User: What surface does this nanobody cover on its target, a DUF1540 domain-containing protein from Clostridia?

Target: MGSNLHCSATNCAFNQTGGCYASQIKVEGFDAVITPETYCDTFKDKDNFNMTNYHGDTSLTSTQNISCSANKCTYNSYGACNASHVDINFENSSCETFVAR

Starting binder: QVQLVESGGALVQPGGSLRLSCAASGRISKILNVRWYRQAPGKEREWVAYINYYNGETLYEDSVKGRFTISRDDARNTVYLQMNSLKPEDTAVYYCAALLLLGDTRKLYWGQGTQVTVSS

This is the structural model for those sequences.
């Protein structure tokens, strides 16, 4: 079974067919009230990042591996994400699952 | 080093207009989006307007829709906030923030703010 984290940012070096292989991601969005104010801070532009020289962990990322600063999101639990599914969009890698509380 | 500098804040009468500028300088690969925020004394900073550089879409906070317009000048790496029909409730320090691509990573940068005062 695949991850419950799906990422449409195909320009990210960690993206493989919608799965994220960064192992852990940080979503930024302190005081965000709309999705476009959030973004994946772990993003690496594949055109400027050489994966063949990368020696970090590259395992599949799930929602349990999200740390999130979006303190106004209803799914944020002390910086972790408790959503059952997370979608990260192509535009600026923003969290489409974000819901302001 | 990347810098955002706001300008254009002033004292105006209710019903007046101002145009704020947010000029970006330094080594920037791409501007991804720009946001305007405002913070009145004793209140939380609040989001006001947003522009997406990929598709040009704009979003506005409900209280400014129809009165404020965000726009861009790519030749000058500058974003504007045109503010019409200003109200005393619009009094605040206005900040721009830009999500920038720097090499292979993204980083959110903030300006220092420009004061807008609307007084009767």
């Amino acid at each position: 079974m695949g991850s419950n984290l799906h990422c449409s940012a195909t320009n990210c070096a960690f993206n493989q067919t919608g799965g994220c292989y960064a192992s852990q991601i940080k979503v930024e969005g302190f005081d965000a009230v709309i999705t476009p104010e959030t973004y994946c801070d772990t993003f690496k532009d594949k055109d400027n990042f050489n994966m063949t020289n990368y020696h970090g962990d590259t395992s599949l990322t799930s929602t349990q591996n999200i740390s999130c600063s979006a303190n106004k999101c209803t799914y944020n639990s002390y910086g972790a994400c408790n959503a059952s599914h997370v979608d990260i969009n192509f535009e600026n890698s923003s969290c489409e699952t974000f819901v302001a509380r | 080093q990347v810098q955002l500098v706001e300008s254009g804040g002033a004292l105006v009468q209710p019903g007046g207009s101002l145009r704020l500028s947010c000029a970006a300088s330094g080594r920037i690969s791409k501007i991804l989006n720009v946001r305007w925020y405002r913070q009145a004394p004793g209140k939380e900073r609040e989001w006001v307007a947003y522009i997406n550089y990929y598709n040009g879409e704009t979003l506005y906070e409900d209280s400014v829709k129809g009165r404020f317009t965000i726009s861009r000048d790519d030749a000058r790496n500058t974003v504007y906030l045109q503010m019409n029909s200003l109200k005393p409730e619009d009094t605040a320090v206005y900040y721009c923030a830009a999500l920038l691509l720097l090499g292979d990573t993204r980083k959110l940068y903030w300006g220092q703010g420009t004061q807008v005062t609307v007084s009767s």

Reply: It covers mostly loops, plus a helical spot at target P36 and E37. The binder's framework meets target V33, I34 and E37, its CDR2 loop meets P36, F90 and E91, and its CDR3 loop runs across Y39, F43 to D45, N48, F49, N92 and S93. Numbering is sequential along each chain, with no antibody scheme applied. All structures and binding effects here are computed, and none comes from a laboratory measurement.

User: Give me a call on the binder changes L to I at position 32 and L to W at position 101: keep, cut, or indifferent?

Reply: Cut; predicted binding worsens, so the start remains the incumbent, the best design so far. In CDR1, I32 sits more firmly against target N92, while W101 trades target D45 for F43. The surrounding CDR3 gains a salt bridge and a hydrogen bond, but binder G103 lets go of target N48, and binder T105 of target K44. The bulky ring may be displacing its loop.

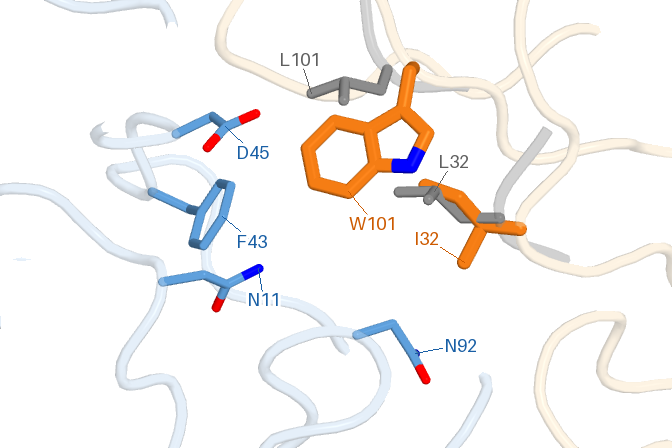
L to W at position 101 and L to I at position 32, with old side chains gray, new ones orange, and target N11, F43, D45 and N92 blue. The close-ups each come from a single predicted structure, whose polar contacts are dashed; only those that persist from model to model count as bonds in the text.

User: Does L to R at position 101 do anything to binding at all?

Reply: Yes, it is predicted to weaken it greatly. Binder L101 rests against target D45, so arginine might seem a natural partner, but the mutant has no reliable modelled pose to explain the loss.

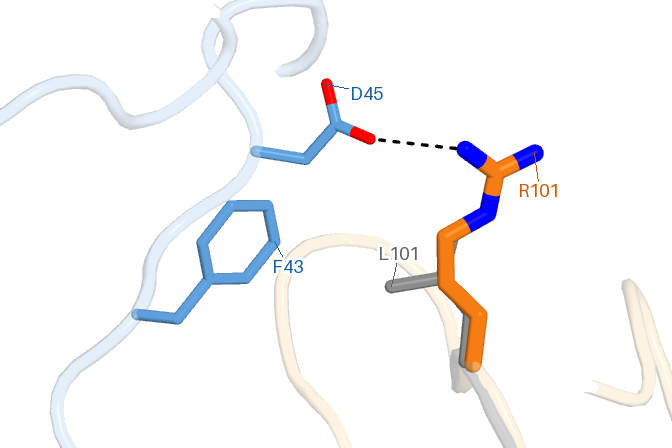
L to R at position 101, beside target F43 and D45.

User: Is the effect on affinity of L to Y at position 99 with R to K at position 106 positive, negative, or null?

Reply: Strongly negative, as computed. In the incumbent's CDR3, L99 lies against target Y39, while R106 contacts target F43 and hydrogen-bonds to S93 and the N92 backbone. The mutant cannot be placed with confidence, and neither change can be blamed alone.

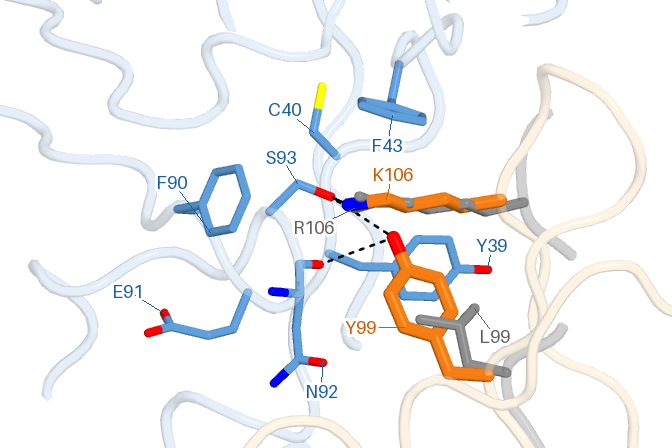
R to K at position 106 and L to Y at position 99, near target Y39, F43, N92 and S93.

User: Keep, cut, or indifferent on L to R at position 101 with G to Y at position 103?

Reply: Cut; expected binding is far worse. Binder R101 now forms a salt bridge with target D45, and Y103 preserves the backbone hydrogen bond to target N48. These favorable-looking contacts leave the drop unexplained.

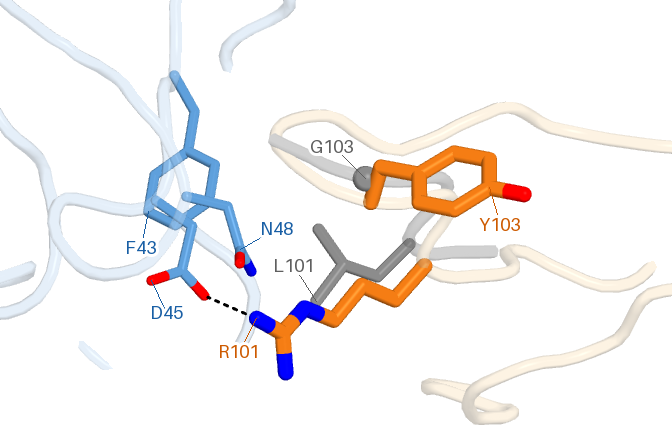
G to Y at position 103 and L to R at position 101, with target F43, D45 and N48.

User: Does L to M at position 59 with D to Q at position 104 affect binding at all?

Reply: Yes, modelled binding weakens sharply. In CDR2, M59 settles more closely on target I34 and P36. Binder Q104 stays against target N48 and F49, but replaces a backbone-to-backbone hydrogen bond with D45 by a bond to the N48 backbone. Binder L101 also leaves target D45, so losing that anchor may outweigh the added packing.

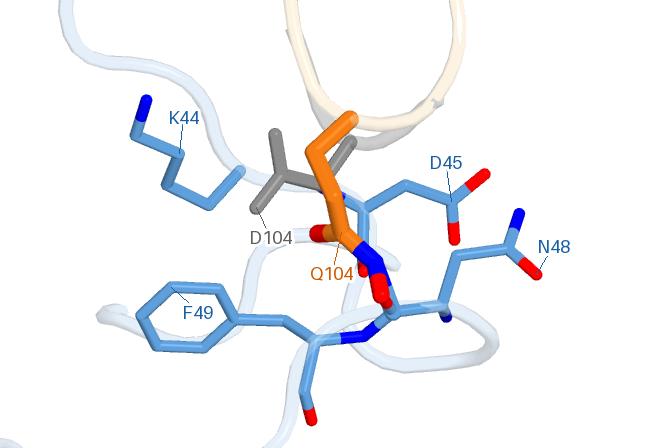
D to Q at position 104, among target K44, D45, N48 and F49.

User: Is T to S at position 105 positive, negative, or null for affinity?

Reply: Positive in the prediction, and this mutant becomes the incumbent. Threonine simply leans on target K44, whereas serine hydrogen-bonds to it, and binder D104 gains a salt bridge to the same lysine. Removing a methyl group plausibly lets both polar groups approach it.

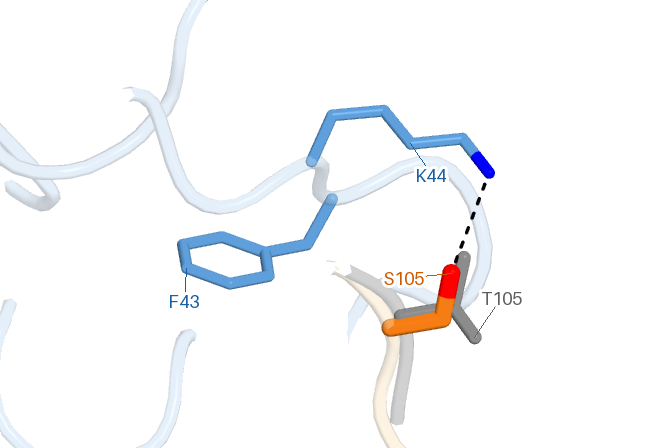
T to S at position 105, next to target F43 and K44.

User: Give me a call on N to I at position 33 with L to Y at position 99.

Reply: Cut; predicted binding falls steeply, with no trustworthy pose. In the incumbent, binder N33 grazes target P36 and N92, and L99 meets target Y39. Both mutants carrying Y99 fare badly, which suggests crowding, though neither isolates that change.

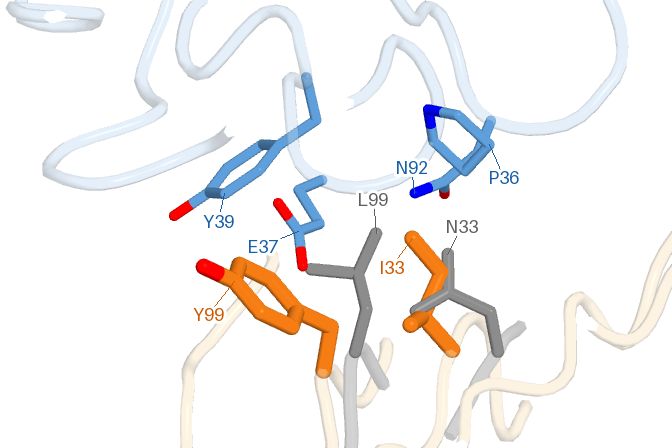
L to Y at position 99 and N to I at position 33, with target P36, E37, Y39 and N92.

User: Does N to Q at position 33 with S to R at position 105 do anything?

Reply: Yes, it weakens computed binding. Binder Q33 gains a hydrogen bond to the target P36 backbone, and R105 a salt bridge to target D41. However, a positive charge replaces serine's hydrogen bond beside target K44, and binder D104 loses its bridge to that lysine. Repulsion may cost more than the new bonds return.

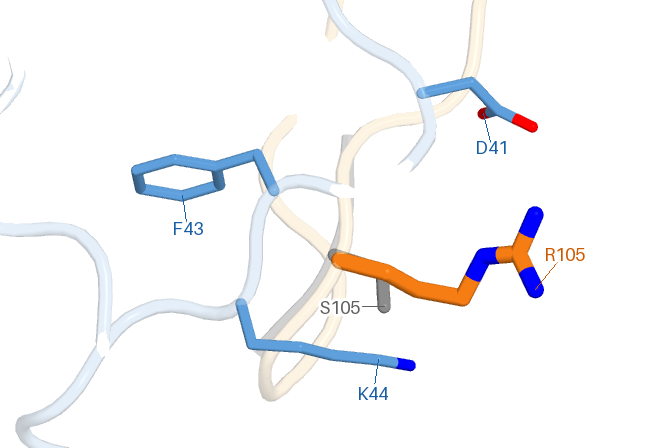
S to R at position 105, near target D41, F43 and K44.

User: Positive, negative, or null for I to V at position 28 with K to S at position 30?

Reply: Null; predicted affinity is about the same, and the incumbent stays. Neither CDR1 position touches the target consistently, before or after.

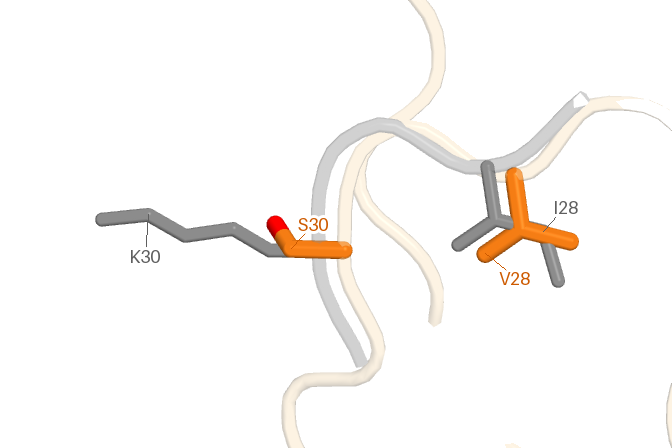
I to V at position 28 and K to S at position 30, with no target residue near enough to draw.

User: What is your call on L to I at position 101?

Reply: Cut; modelled binding worsens. The incumbent's L101 only brushes target F43 and D45, and isoleucine keeps no lasting contact. As the two are equal in size, leucine's shape seems to matter.

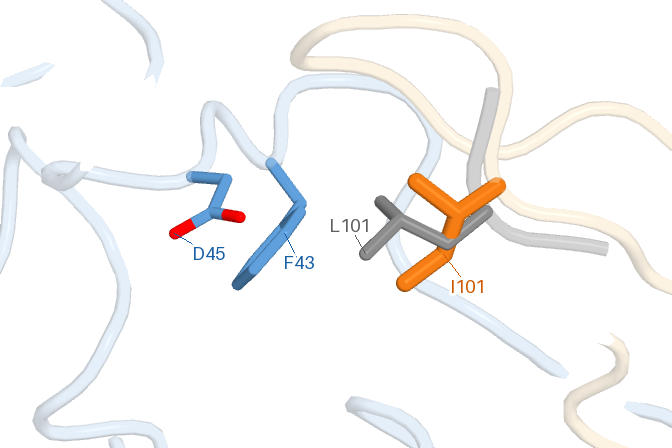
L to I at position 101, beside target F43 and D45.

User: Does L to N at position 32 with D to Y at position 104 move binding at all?

Reply: Yes, it is predicted to strengthen it, and both changes join S105 in the incumbent. Binder N32, like the leucine, hardly reaches target N92. Binder Y104 gives up the salt bridge to target K44, but retains the backbone bond with D45 and adds D45 to its packing against K44, N48 and F49. The ring's broad surface is a plausible cause, although the changes are not separated.

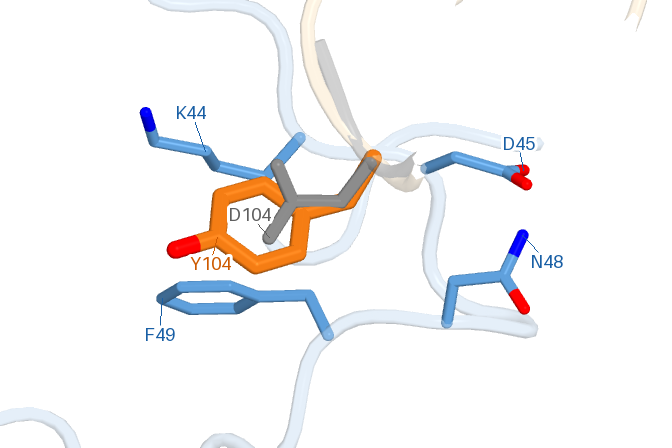
D to Y at position 104, among target K44, D45, N48 and F49.

User: Is the effect of Y to H at position 104 with L to V at position 108 positive, negative, or null?

Reply: Null; expected affinity is roughly level, so neither is adopted. Binder H104 loses packing on target D45 but holds the backbone bond, and V108 still meets target Y39. Elsewhere, binder Y50 gains a hydrogen bond to target N92 as binder R35 loses one to the target P36 backbone. A smaller ring appears tolerable at 104.

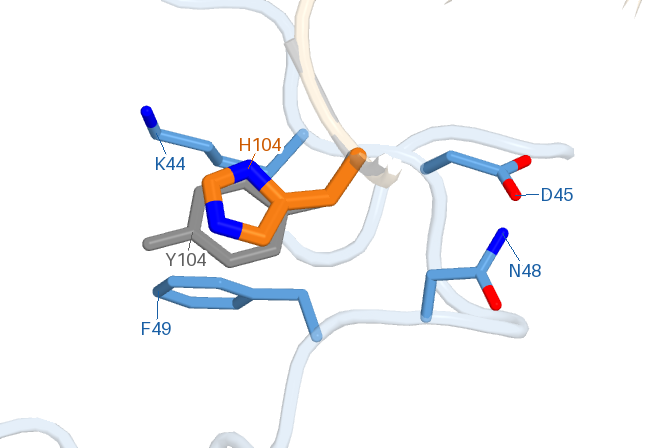
Y to H at position 104, with target K44, D45, N48 and F49.

User: Keep, cut, or indifferent on Y to Q at position 104 with R to N at position 106?

Reply: Cut; computed binding is much worse. Binder Q104 retains the backbone bond but stops packing against target D45 and N48. Binder N106 reaches only target F43, losing N92 and S93. These smaller side chains probably cover too little surface.

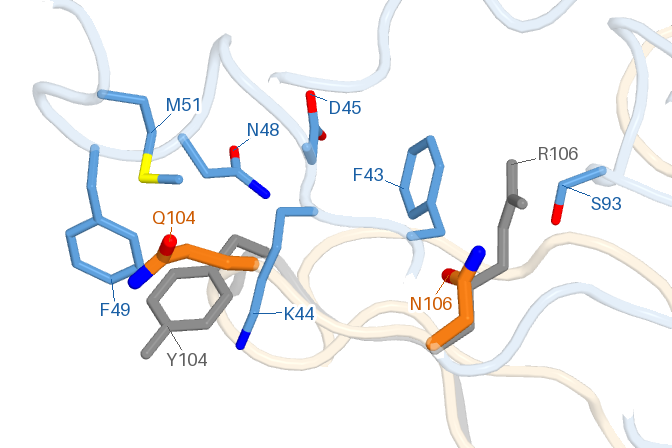
Y to Q at position 104 and R to N at position 106, near target F43, K44, D45, N48, F49 and S93.

User: Does N to Y at position 32 with Y to W at position 54 do anything to binding?

Reply: Yes, it weakens it in the prediction. Binder Y32 merely skims target F43, E91 and N92, while W54 in CDR2 covers target F90 as well as E91. Two hydrogen bonds appear elsewhere, but binder Y104 loses packing on target D45, and binder R106 on target N92. The added bulk may unsettle CDR3.

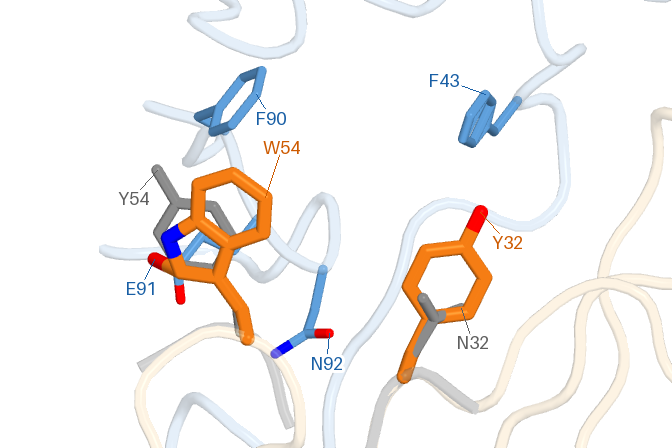
Y to W at position 54 and N to Y at position 32, with target F43, F90, E91 and N92.

User: Is N to H at position 32 positive, negative, or null?

Reply: Negative for modelled affinity. Either residue makes only glancing contact with target N92, and binder Y50 gains a hydrogen bond there, so the contacts do not account for the decline.

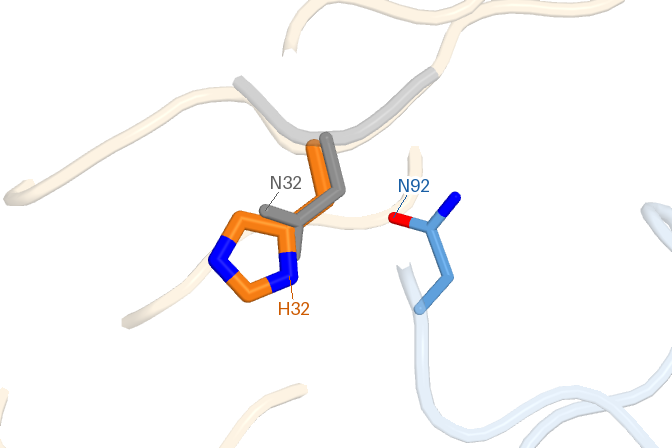
N to H at position 32, beside target N92.

User: Give me a call on Y to D at position 50.

Reply: Cut; predicted binding worsens greatly, and no dependable pose emerges. Binder Y50 in CDR2 lies against target P36. Aromatic rings suit proline's nonpolar face, and a short, charged aspartate is probably a poor substitute.

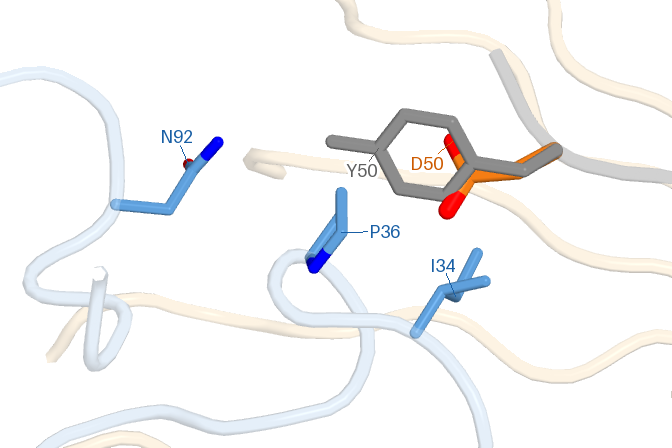
Y to D at position 50, laid onto the earlier design's pose, with target I34, P36 and N92.

User: Does N to D at position 52 with R to Y at position 106 alter binding at all?

Reply: Yes, it strengthens computed binding, making this mutant the incumbent. In CDR2, D52 turns a faint contact with target N92 into a hydrogen bond, and binder N32 and Y50 bond to it too. Binder Y106 gives up arginine's hydrogen bonds but packs against target Y39 as well as F43 and N92. Aromatic packing and the new polar network may both contribute.

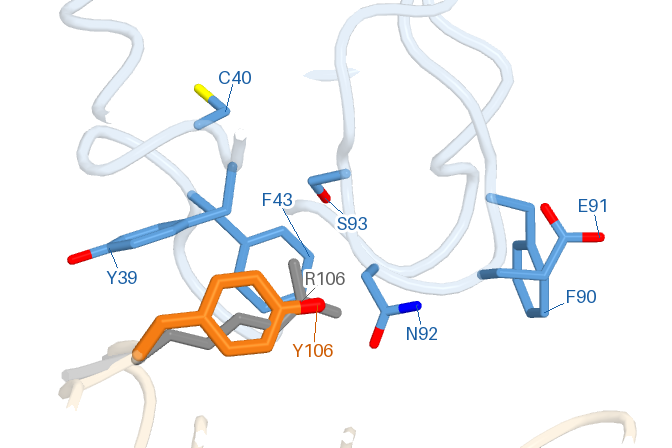
R to Y at position 106, near target Y39, F43, N92 and S93.

User: Positive, negative, or null for Y to R at position 50 with Y to E at position 54?

Reply: Heavily negative for predicted affinity. The incumbent's Y50 covers target I34 and P36 and bonds to N92, while its Y54 lies on target F90 and E91. The mutant's placement is uncertain, but charged side chains presumably cannot replace that ring packing.

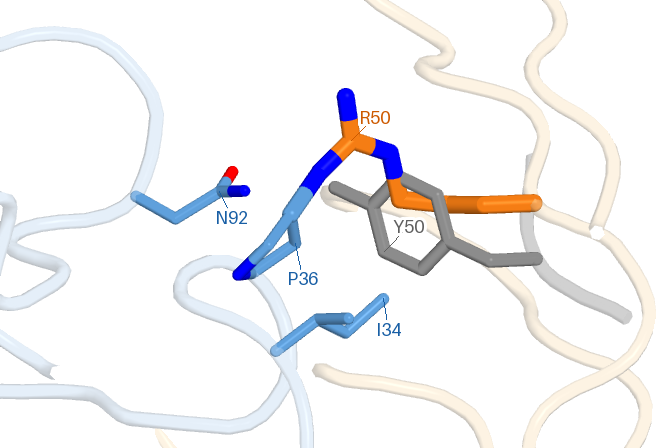
Y to R at position 50, with target I34, P36 and N92.

User: Which design comes out best overall?

Reply: The best is this one: QVQLVESGGALVQPGGSLRLSCAASGRISKINNVRWYRQAPGKEREWVAYIDYYNGETLYEDSVKGRFTISRDDARNTVYLQMNSLKPEDTAVYYCAALLLLGYSYKLYWGQGTQVTVSS

It carries L to N at position 32, N to D at position 52, D to Y at position 104, T to S at position 105 and R to Y at position 106. Its predicted binding is far better than the start's, and its interface is modelled with confidence.

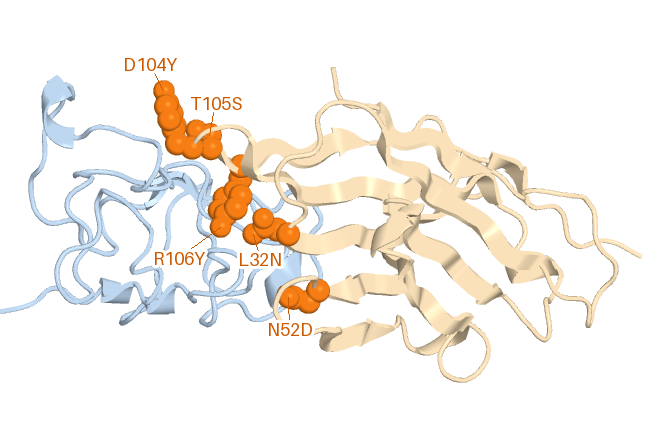
The whole final complex, with the target pale blue, the binder pale orange and side chains that differ from the start as orange spheres.

User: What does this target want from a binder?

Reply: The predictions favor aromatic packing around a polar center. In the binder's CDR3, that means a ring at 104 over target K44, D45, N48 and F49, with its backbone bond to D45 intact, and tyrosine at 106 against target Y39 and F43. Binder W47 and Y50 cover the patch around target I34, Y37 bonds to target E37, and Y54 covers target F90 and E91. At the center, target N92 hydrogen-bonds with binder N32, N33, Y50 and D52.

Single changes give the clearest preferences in the binder: asparagine over histidine at 32, tyrosine over aspartate at 50, leucine over isoleucine or arginine at 101, and serine over threonine at 105, although serine's bond to target K44 is not among the final contacts. Paired changes argue more tentatively against tyrosine at 99, glutamine at 104, arginine at 105, and lysine or asparagine at 106. Overall, the predictions favor preserving the fit of CDR3 and avoiding charge in place of the packing residues at 50, 54 and 101, even where a salt bridge looks available.